The binder covers a mostly helical surface of its target, a 5'-deoxynucleotidase from flowering plants (Mesangiospermae). Two helical stretches and a loop between them form most of this site, where nonpolar side chains lie among charged and polar ones. The binder is a three-helix minibinder of 64 residues.

Target sequence: MKMDRAVSGFGSGSGCSAHGHSSSSPASAIDFLTLCHRLKSTKRKGWINHGIKGPESIADHMYRMALMALIADDLPGVNRERCVKIAIVHDIAEAIVGDITPSDGVPKEKKSRMEQEALDEMCKVLGGGMRAEEIKELWLEYENNSSLEANLVKDFDKVEMILQALEYETEHGKVLDEFFLSAAGKIQTEIGKKWAAEITSRRNSRSANQPN

Starting binder sequence: MEDFNQDEIRKLKSLLSQAENGKFEEVPFLRENFDSAEEAIAGFKELIEMVEEEDKAQQEAWQQ

A model of the two together, with the target as the first chain:
Amino acid sequence: MKMDRAVSGFGSGSGCSAHGHSSSSPASAIDFLTLCHRLKSTKRKGWINHGIKGPESIADHMYRMALMALIADDLPGVNRERCVKIAIVHDIAEAIVGDITPSDGVPKEKKSRMEQEALDEMCKVLGGGMRAEEIKELWLEYENNSSLEANLVKDFDKVEMILQALEYETEHGKVLDEFFLSAAGKIQTEIGKKWAAEITSRRNSRSANQPN
Amino acid sequence: MEDFNQDEIRKLKSLLSQAENGKFEEVPFLRENFDSAEEAIAGFKELIEMVEEEDKAQQEAWQQ
């Protein structure tokens, strides 16, 4: 396939295509999407570790974070569509490395390197090009917390987690206070704080109405 | 029977005390979820204040 639109990469002879478009082949696109299936089938390990049966997948978590980005109020200087993209992409490397939790004993630097290598492999499977480079940029933006958009999506990660914990407490009759405690002091944005406060308020009201 | 918020405040205060008294590395929950004792202490103090405010609001509503 030949690229003739917005070619800006390093490297000679890059991106030549008979159709004049920068695109992945159908085979590469399907290979990439097949690899991403693991996001839908891999259960979030934190819930398994707390005895939740049939918990959400990695993809379920990423999807609701994207919904949070979609419905959040407009903020000056924040690109909503970029927040949605970051949410969809931020855990994509877990299709290869799985859901590495803090209790697994993997140092943060090593986890980050494993995820970067996995992301590079996934982009290679996609066939490189403009779409693969965008995925890498969005992932790095989140990993480095290097923008207002990334900062907001980092908050949505924590807010989604505590919302899910509240829902599981109701559904399974368990106390999951560790998830709420682990988020202590980590939510930075005004939207994140307001939503976390609403979740906590609902949790406290439910507890007050269900004496042991 | 204790209010759930009062039990959560006790758990928070226990974790805060452990972080303040040099136990950060000895308590898996602390070292696994926070980068430093200082981060944990700041976060727990903020959360305790929020939980205590919610508990007060519930007690006042019940009295009215």

All structures and outcomes here are model predictions, and none has been checked by experiment. Each trial alters the incumbent, the best design so far, and is compared with it. Residues numbered above 100 belong to the target, and all others named belong to the binder.

The first trial makes L12F in helix 1, where the leucine rests against the target's L181. This mutation is predicted to weaken binding greatly. The variant cannot be placed reliably on the target, so its contacts are unknown. Both side chains are hydrophobic, which suggests a problem of shape: a broad, rigid ring may not fit the space that leucine occupies.

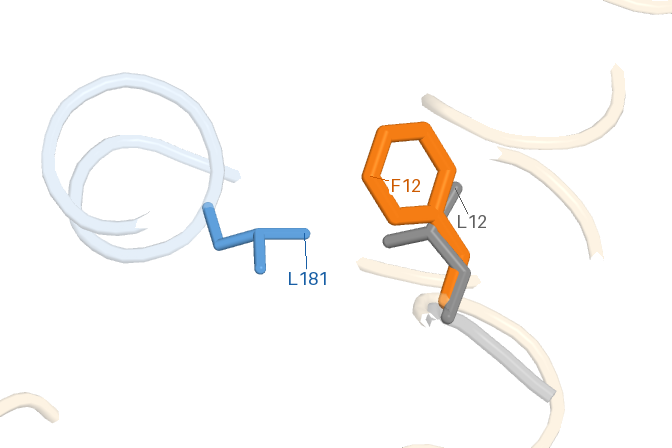
L12F beside the target's L181, with the old side chain in gray, the new one in orange and target residues in blue. In every panel, a dashed line is a polar contact in that particular model; some don't hold up in repeat predictions, and the text doesn't count them.

In helix 2, F29 lies across the target's E178, L181 and S182. Replacing it through F29I is predicted to make binding far weaker, and no dependable bound arrangement emerges. Isoleucine is still nonpolar, but it branches near the backbone and probably cannot cover the surface that the flat ring spans.

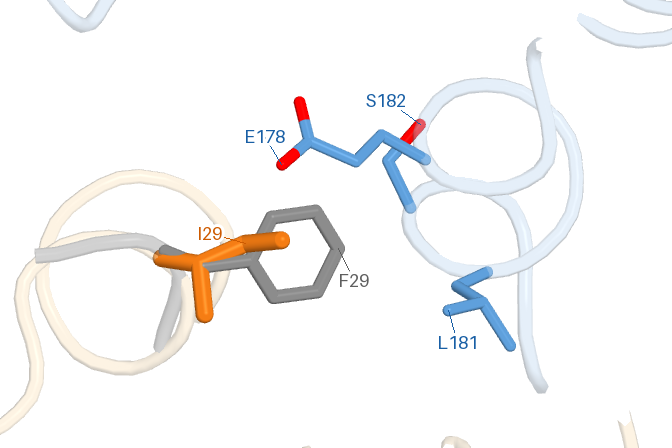
F29I laid onto the incumbent's pose, with target residues E178, L181 and S182.

F4Y adds a hydroxyl to a ring near the start of helix 1 that contacts the target's V175, R203 and S207. Binding is predicted to weaken. The tyrosine only grazes R203 and loses the other contacts, perhaps because the ring has to shift to make room for its polar tip.

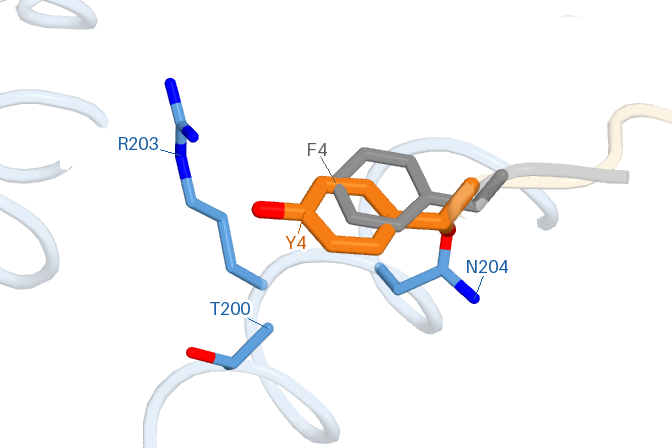
F4Y, with the old binder laid onto the new pose, near target residues T200, R203 and N204.

The next trial pairs E32H with G43Y. E32, in helix 2, sits against the target's P102 and S103, while G43, in helix 3, just reaches A184 and G185. Together the mutations are predicted to weaken binding sharply, leaving no trustworthy model of the complex. Tyrosine might crowd a target loop that glycine allows to come close, but the histidine could also be responsible.

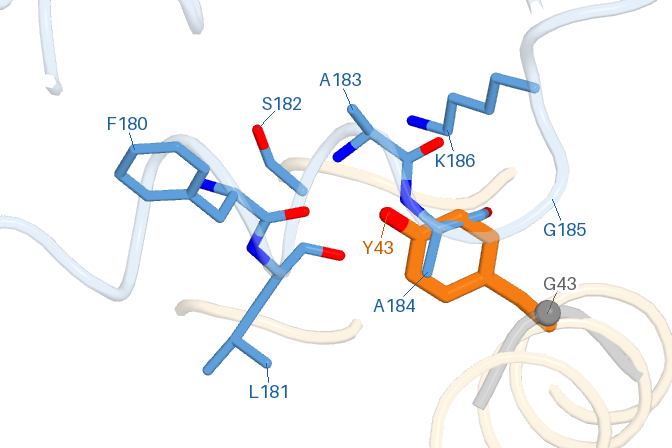
G43Y laid onto the incumbent's pose, beside target residues F180 through K186.

Farther along helix 3, E54 touches the target's S201, and E54N makes this side chain shorter and neutral. Predicted binding is essentially unchanged, so the starting design remains the incumbent. The asparagine has no lasting target contact, while elsewhere K11 gains contact with L181 and F4 loses R203. The glutamate apparently contributes little.

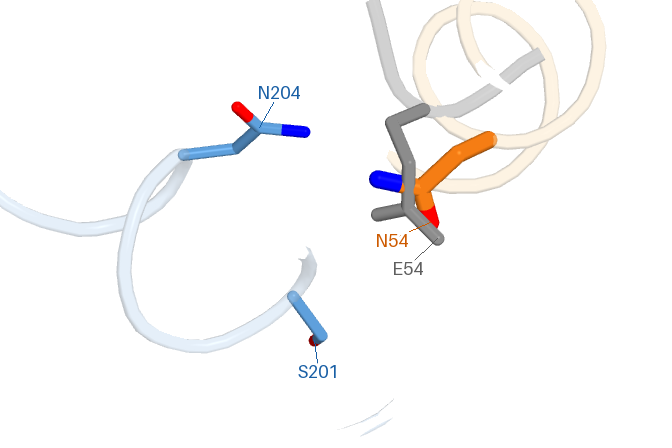
E54N near the target's S201 and N204.

F29V puts a small, branched side chain in place of the helix 2 ring that covers the target's E178, L181 and S182. The prediction is much weaker binding, with no clear placement of the binder. As with isoleucine, hydrophobicity seems insufficient without the reach and breadth of phenylalanine.

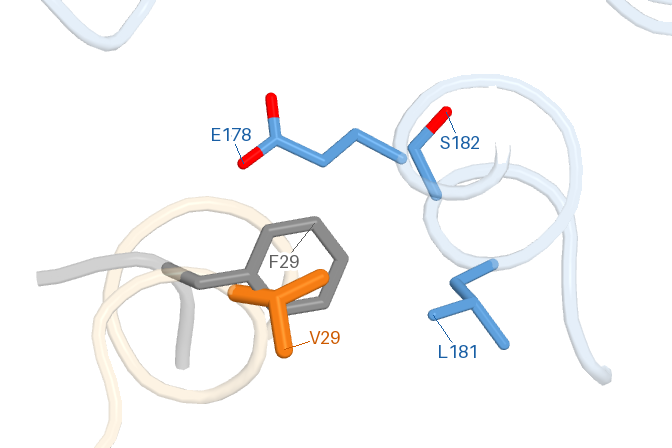
F29V with the target's E178, L181 and S182.

F44, in helix 3, presses against the target's A184. Although F44Y adds only a hydroxyl, it is predicted to weaken binding severely. The resulting complex is too uncertain to show why. One possibility is that the hydroxyl lands in a tight, nonpolar space, where it would give up water without finding a hydrogen-bond partner.

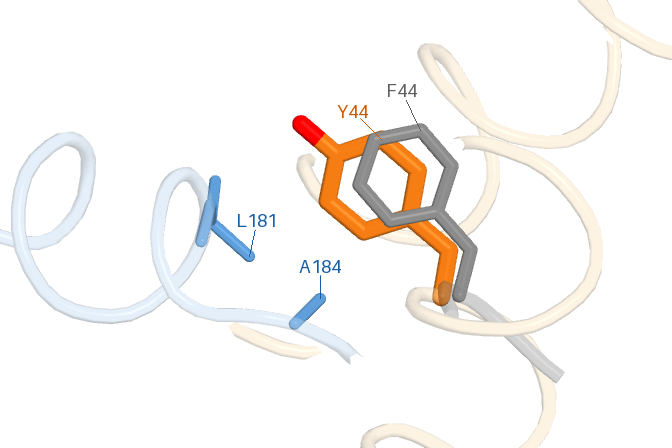
F44Y laid onto the incumbent's pose, with target residues L181 and A184.

N5V and E54I together make two polar positions hydrophobic. N5, in helix 1, contacts the target's N204, and E54, in helix 3, contacts S201. The pair is predicted to weaken binding by a wide margin. No reliable pose is available to inspect, and this trial alone cannot assign the loss to either mutation.

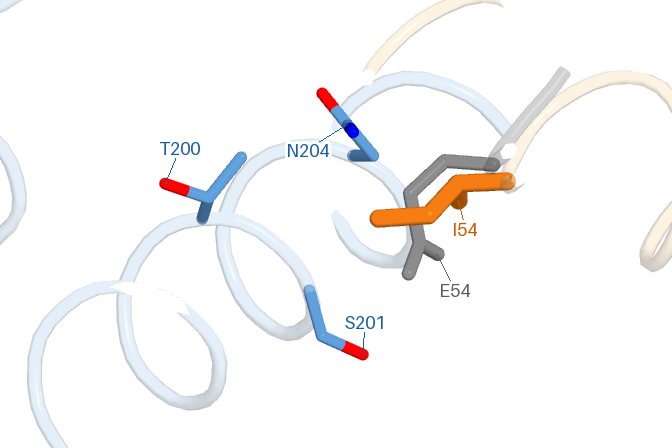
E54I in the double variant, laid onto the incumbent's pose, with target residues T200, S201 and N204.

Taken alone, E54I replaces the glutamate beside the target's S201 and leaves N5 in place. It is predicted to strengthen binding greatly, and the variant becomes the incumbent. I54 nestles against both T200 and S201. Nearby, N5 and E8 form hydrogen bonds to N204 and F4 comes into contact with it, while E32 loses P102. Isoleucine probably fits this face of the target helix more snugly than a flexible, charged side chain does. The comparison also points to N5V as the liability in the previous pair, plausibly because valine's side chain cannot form hydrogen bonds.

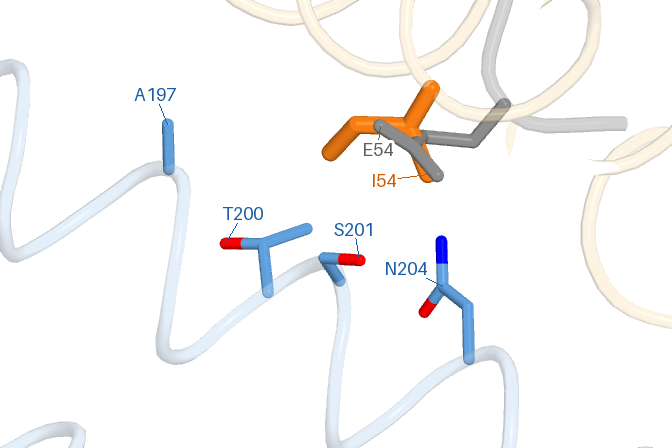
E54I among the target's A197, T200, S201 and N204.

With I54 carried forward, D7R reverses the charge of a helix 1 residue that has no consistent contact with the target. Binding is predicted to stay about the same, and the mutation is set aside. The arginine merely brushes the target's P211, so in this setting its charge seems to find no useful partner.

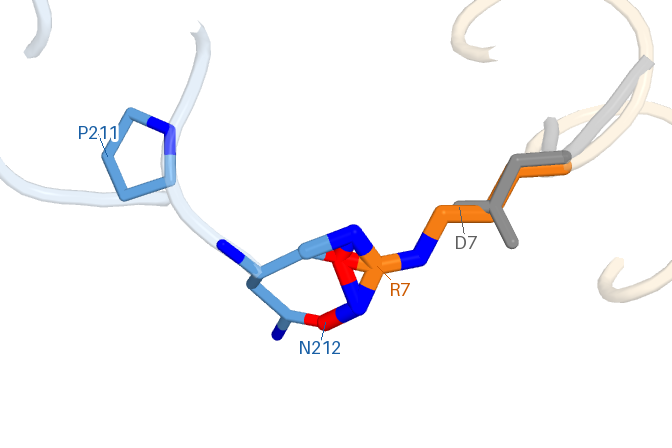
D7R near the target's P211 and N212.

M50 lies in helix 3, against the target's A197 and T200. Enlarging it with M50W is predicted to weaken binding substantially. The tryptophan meets K193 and A196 instead. Among other shifts, E8 loses its hydrogen bond to N204 and comes near the target's D177, which is also negative. The bulky ring probably cannot sit where methionine does, and accommodating it may disturb the wider interface.

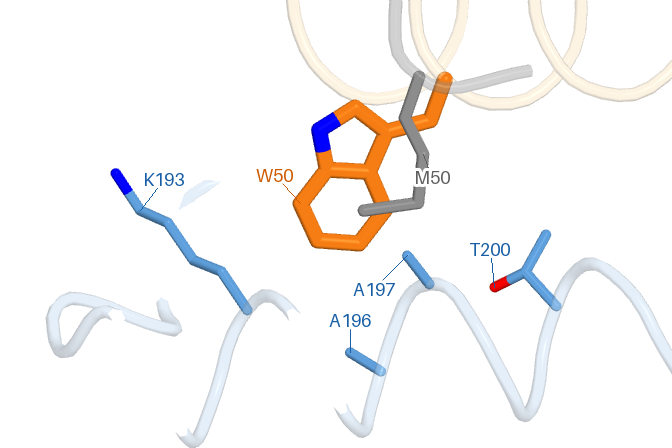
M50W with the target's K193, A196, A197 and T200.

F4A removes the helix 1 ring, which in the incumbent touches the target's R203, N204 and S207. This mutation is predicted to strengthen binding, and it joins E54I in the incumbent. Of those partners, alanine keeps only N204. I54 now also reaches A197, while E8 gives up its salt bridge to R203. Given the result with tyrosine, a small residue here may let the binder settle more comfortably against the target helix. A side chain can touch a lot of surface without being the best choice for it.

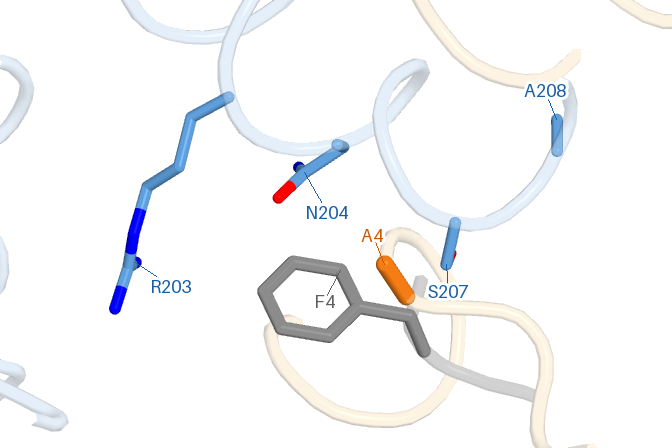
F4A beside the target's R203, N204, S207 and A208.

One turn along helix 1, E8 still forms a hydrogen bond with the target's N204. E8L is predicted to leave binding much as it is, so the incumbent stands. The leucine makes only glancing contact with L181, T200, R203 and N204, and the binder's D7 ends up near the like-charged D177. Any nonpolar gain may be offset by that repulsion and the lost hydrogen bond.

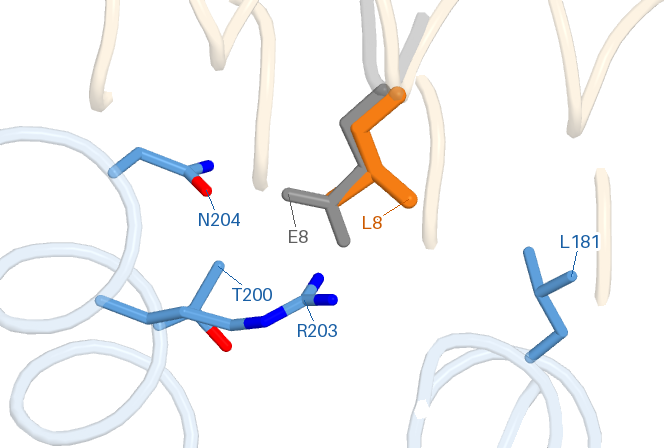
E8L with the target's L181, T200, R203 and N204.

V51L lengthens a helix 3 side chain that lightly touches the target's T200 and N204. A large weakening of binding is predicted. The leucine only skims T200, and helix 1 rearranges its contacts: A4 leaves N204, N5 trades its hydrogen bond to N204 for one involving backbone, and E8 exchanges N204 for L181 and R203. The larger residue may shift the binder's helices enough to spoil their fit around N204.

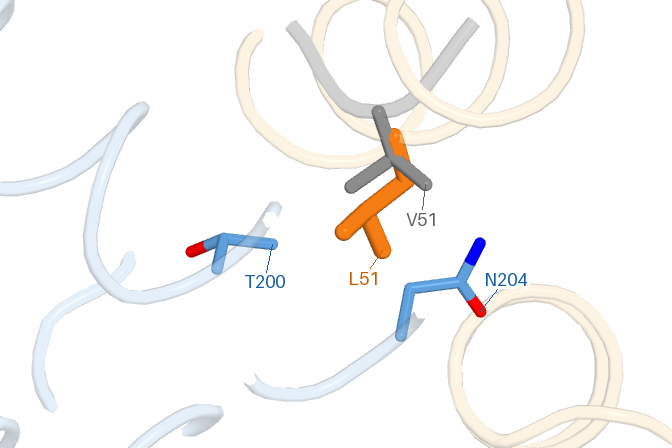
V51L near the target's T200 and N204.

F29N and F34V replace two aromatic residues at once. F29 covers the target's E178, L181 and S182, while F34, in the loop after helix 2, lies against S182, A184 and K186. Binding is predicted to weaken drastically, and the binder's position becomes uncertain. Losing both rings probably strips much of the cover from this stretch of the target, though the separate cost of F34V is unknown.

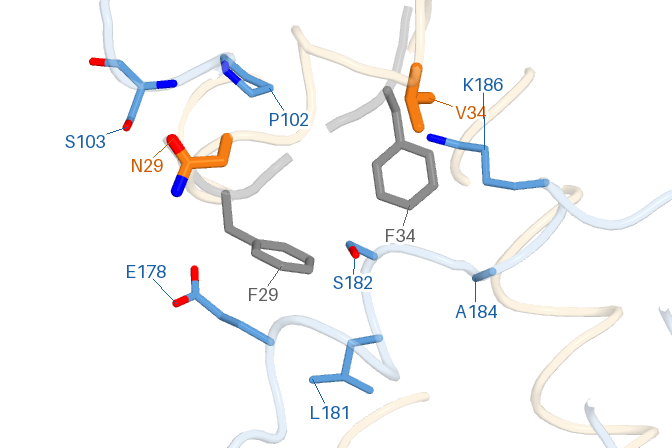
F29N and F34V laid onto the incumbent's pose, with target residues including E178, L181, S182, A184 and K186.

E32D keeps the negative charge but shortens the helix 2 side chain that meets the target's P102 and S103. It makes no appreciable difference to predicted binding and is not kept. Aspartate only just reaches the same residues, which suggests that close packing at this edge matters little.

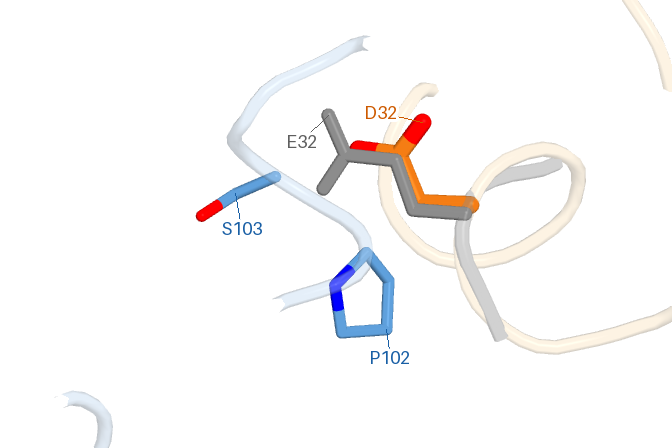
E32D beside the target's P102 and S103.

D7R and E8L now come together in helix 1, where D7 has no stable target partner and E8 hydrogen-bonds to the target's N204. The combination is predicted to strengthen binding, and both mutations enter the incumbent. R7 lies along V175 and D177 and forms a salt bridge with D177, despite the nearby positive charge of R203. L8 settles onto F180 and L181. In addition, A4 reaches R203, and D3 gains a hydrogen bond to N204 as N5 loses one.

Neither mutation helps in its separate trial. A likely reading is that arginine turns the repulsion from D177 seen with E8L alone into attraction, letting the leucine seat itself. However, the lone D7R trial has F4 rather than A4, so it remains open whether the arginine needs the leucine.

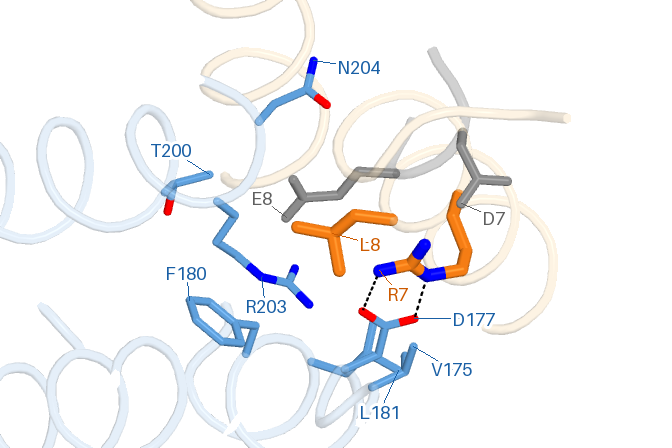
D7R and E8L with target residues including V175, D177, F180, L181 and R203.

F29K introduces a positive charge where the helix 2 ring meets the target's E178, L181 and S182. It is predicted to weaken binding greatly, and the incumbent is retained. Lysine forms a salt bridge with E178 but no longer covers L181 or S182. F34 also loses S182, and the hold of D3 and A4 on N204 loosens. A charge pair, which must compete with water, apparently cannot repay the loss of the ring's packing.

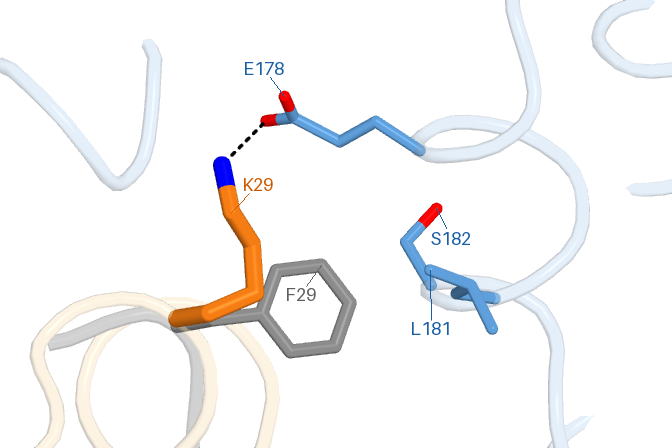
F29K with the target's E178, L181 and S182.

The best design overall carries F4A, D7R, E8L and E54I. It is predicted to bind far more strongly than the starting design, and its interface is modelled with confidence.

Final binder sequence: MEDANQRLIRKLKSLLSQAENGKFEEVPFLRENFDSAEEAIAGFKELIEMVEEIDKAQQEAWQQ

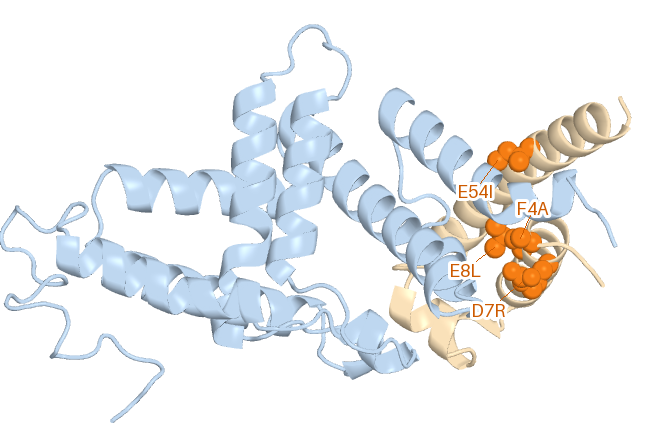
The whole final complex, with the target in pale blue, the binder in pale orange and side chains that differ from the start as orange spheres.

The predictions favor a binder that fits nonpolar side chains closely over the target from F180 to A184. L8, L12, L15 and F29 gather around L181, while F34, F44 and L47 cover A184. Shape appears to matter as much as hydrophobicity: position 12 prefers leucine to phenylalanine, position 44 prefers phenylalanine to tyrosine, and position 29 prefers its ring to every replacement tried.

Along the target helix from A197 to N204, the predictions favor isoleucine at 54, methionine at 50, valine at 51 and a small residue at 4, with asparagine retained at 5. Beside the target's D177, they favor arginine at 7 in company with leucine at 8. Position 32 accepts either acidic side chain. They argue against extra bulk at 12, 50 or 51, a hydroxyl on the rings at 4 or 44, and trading the aromatic packing at 29 for a salt bridge.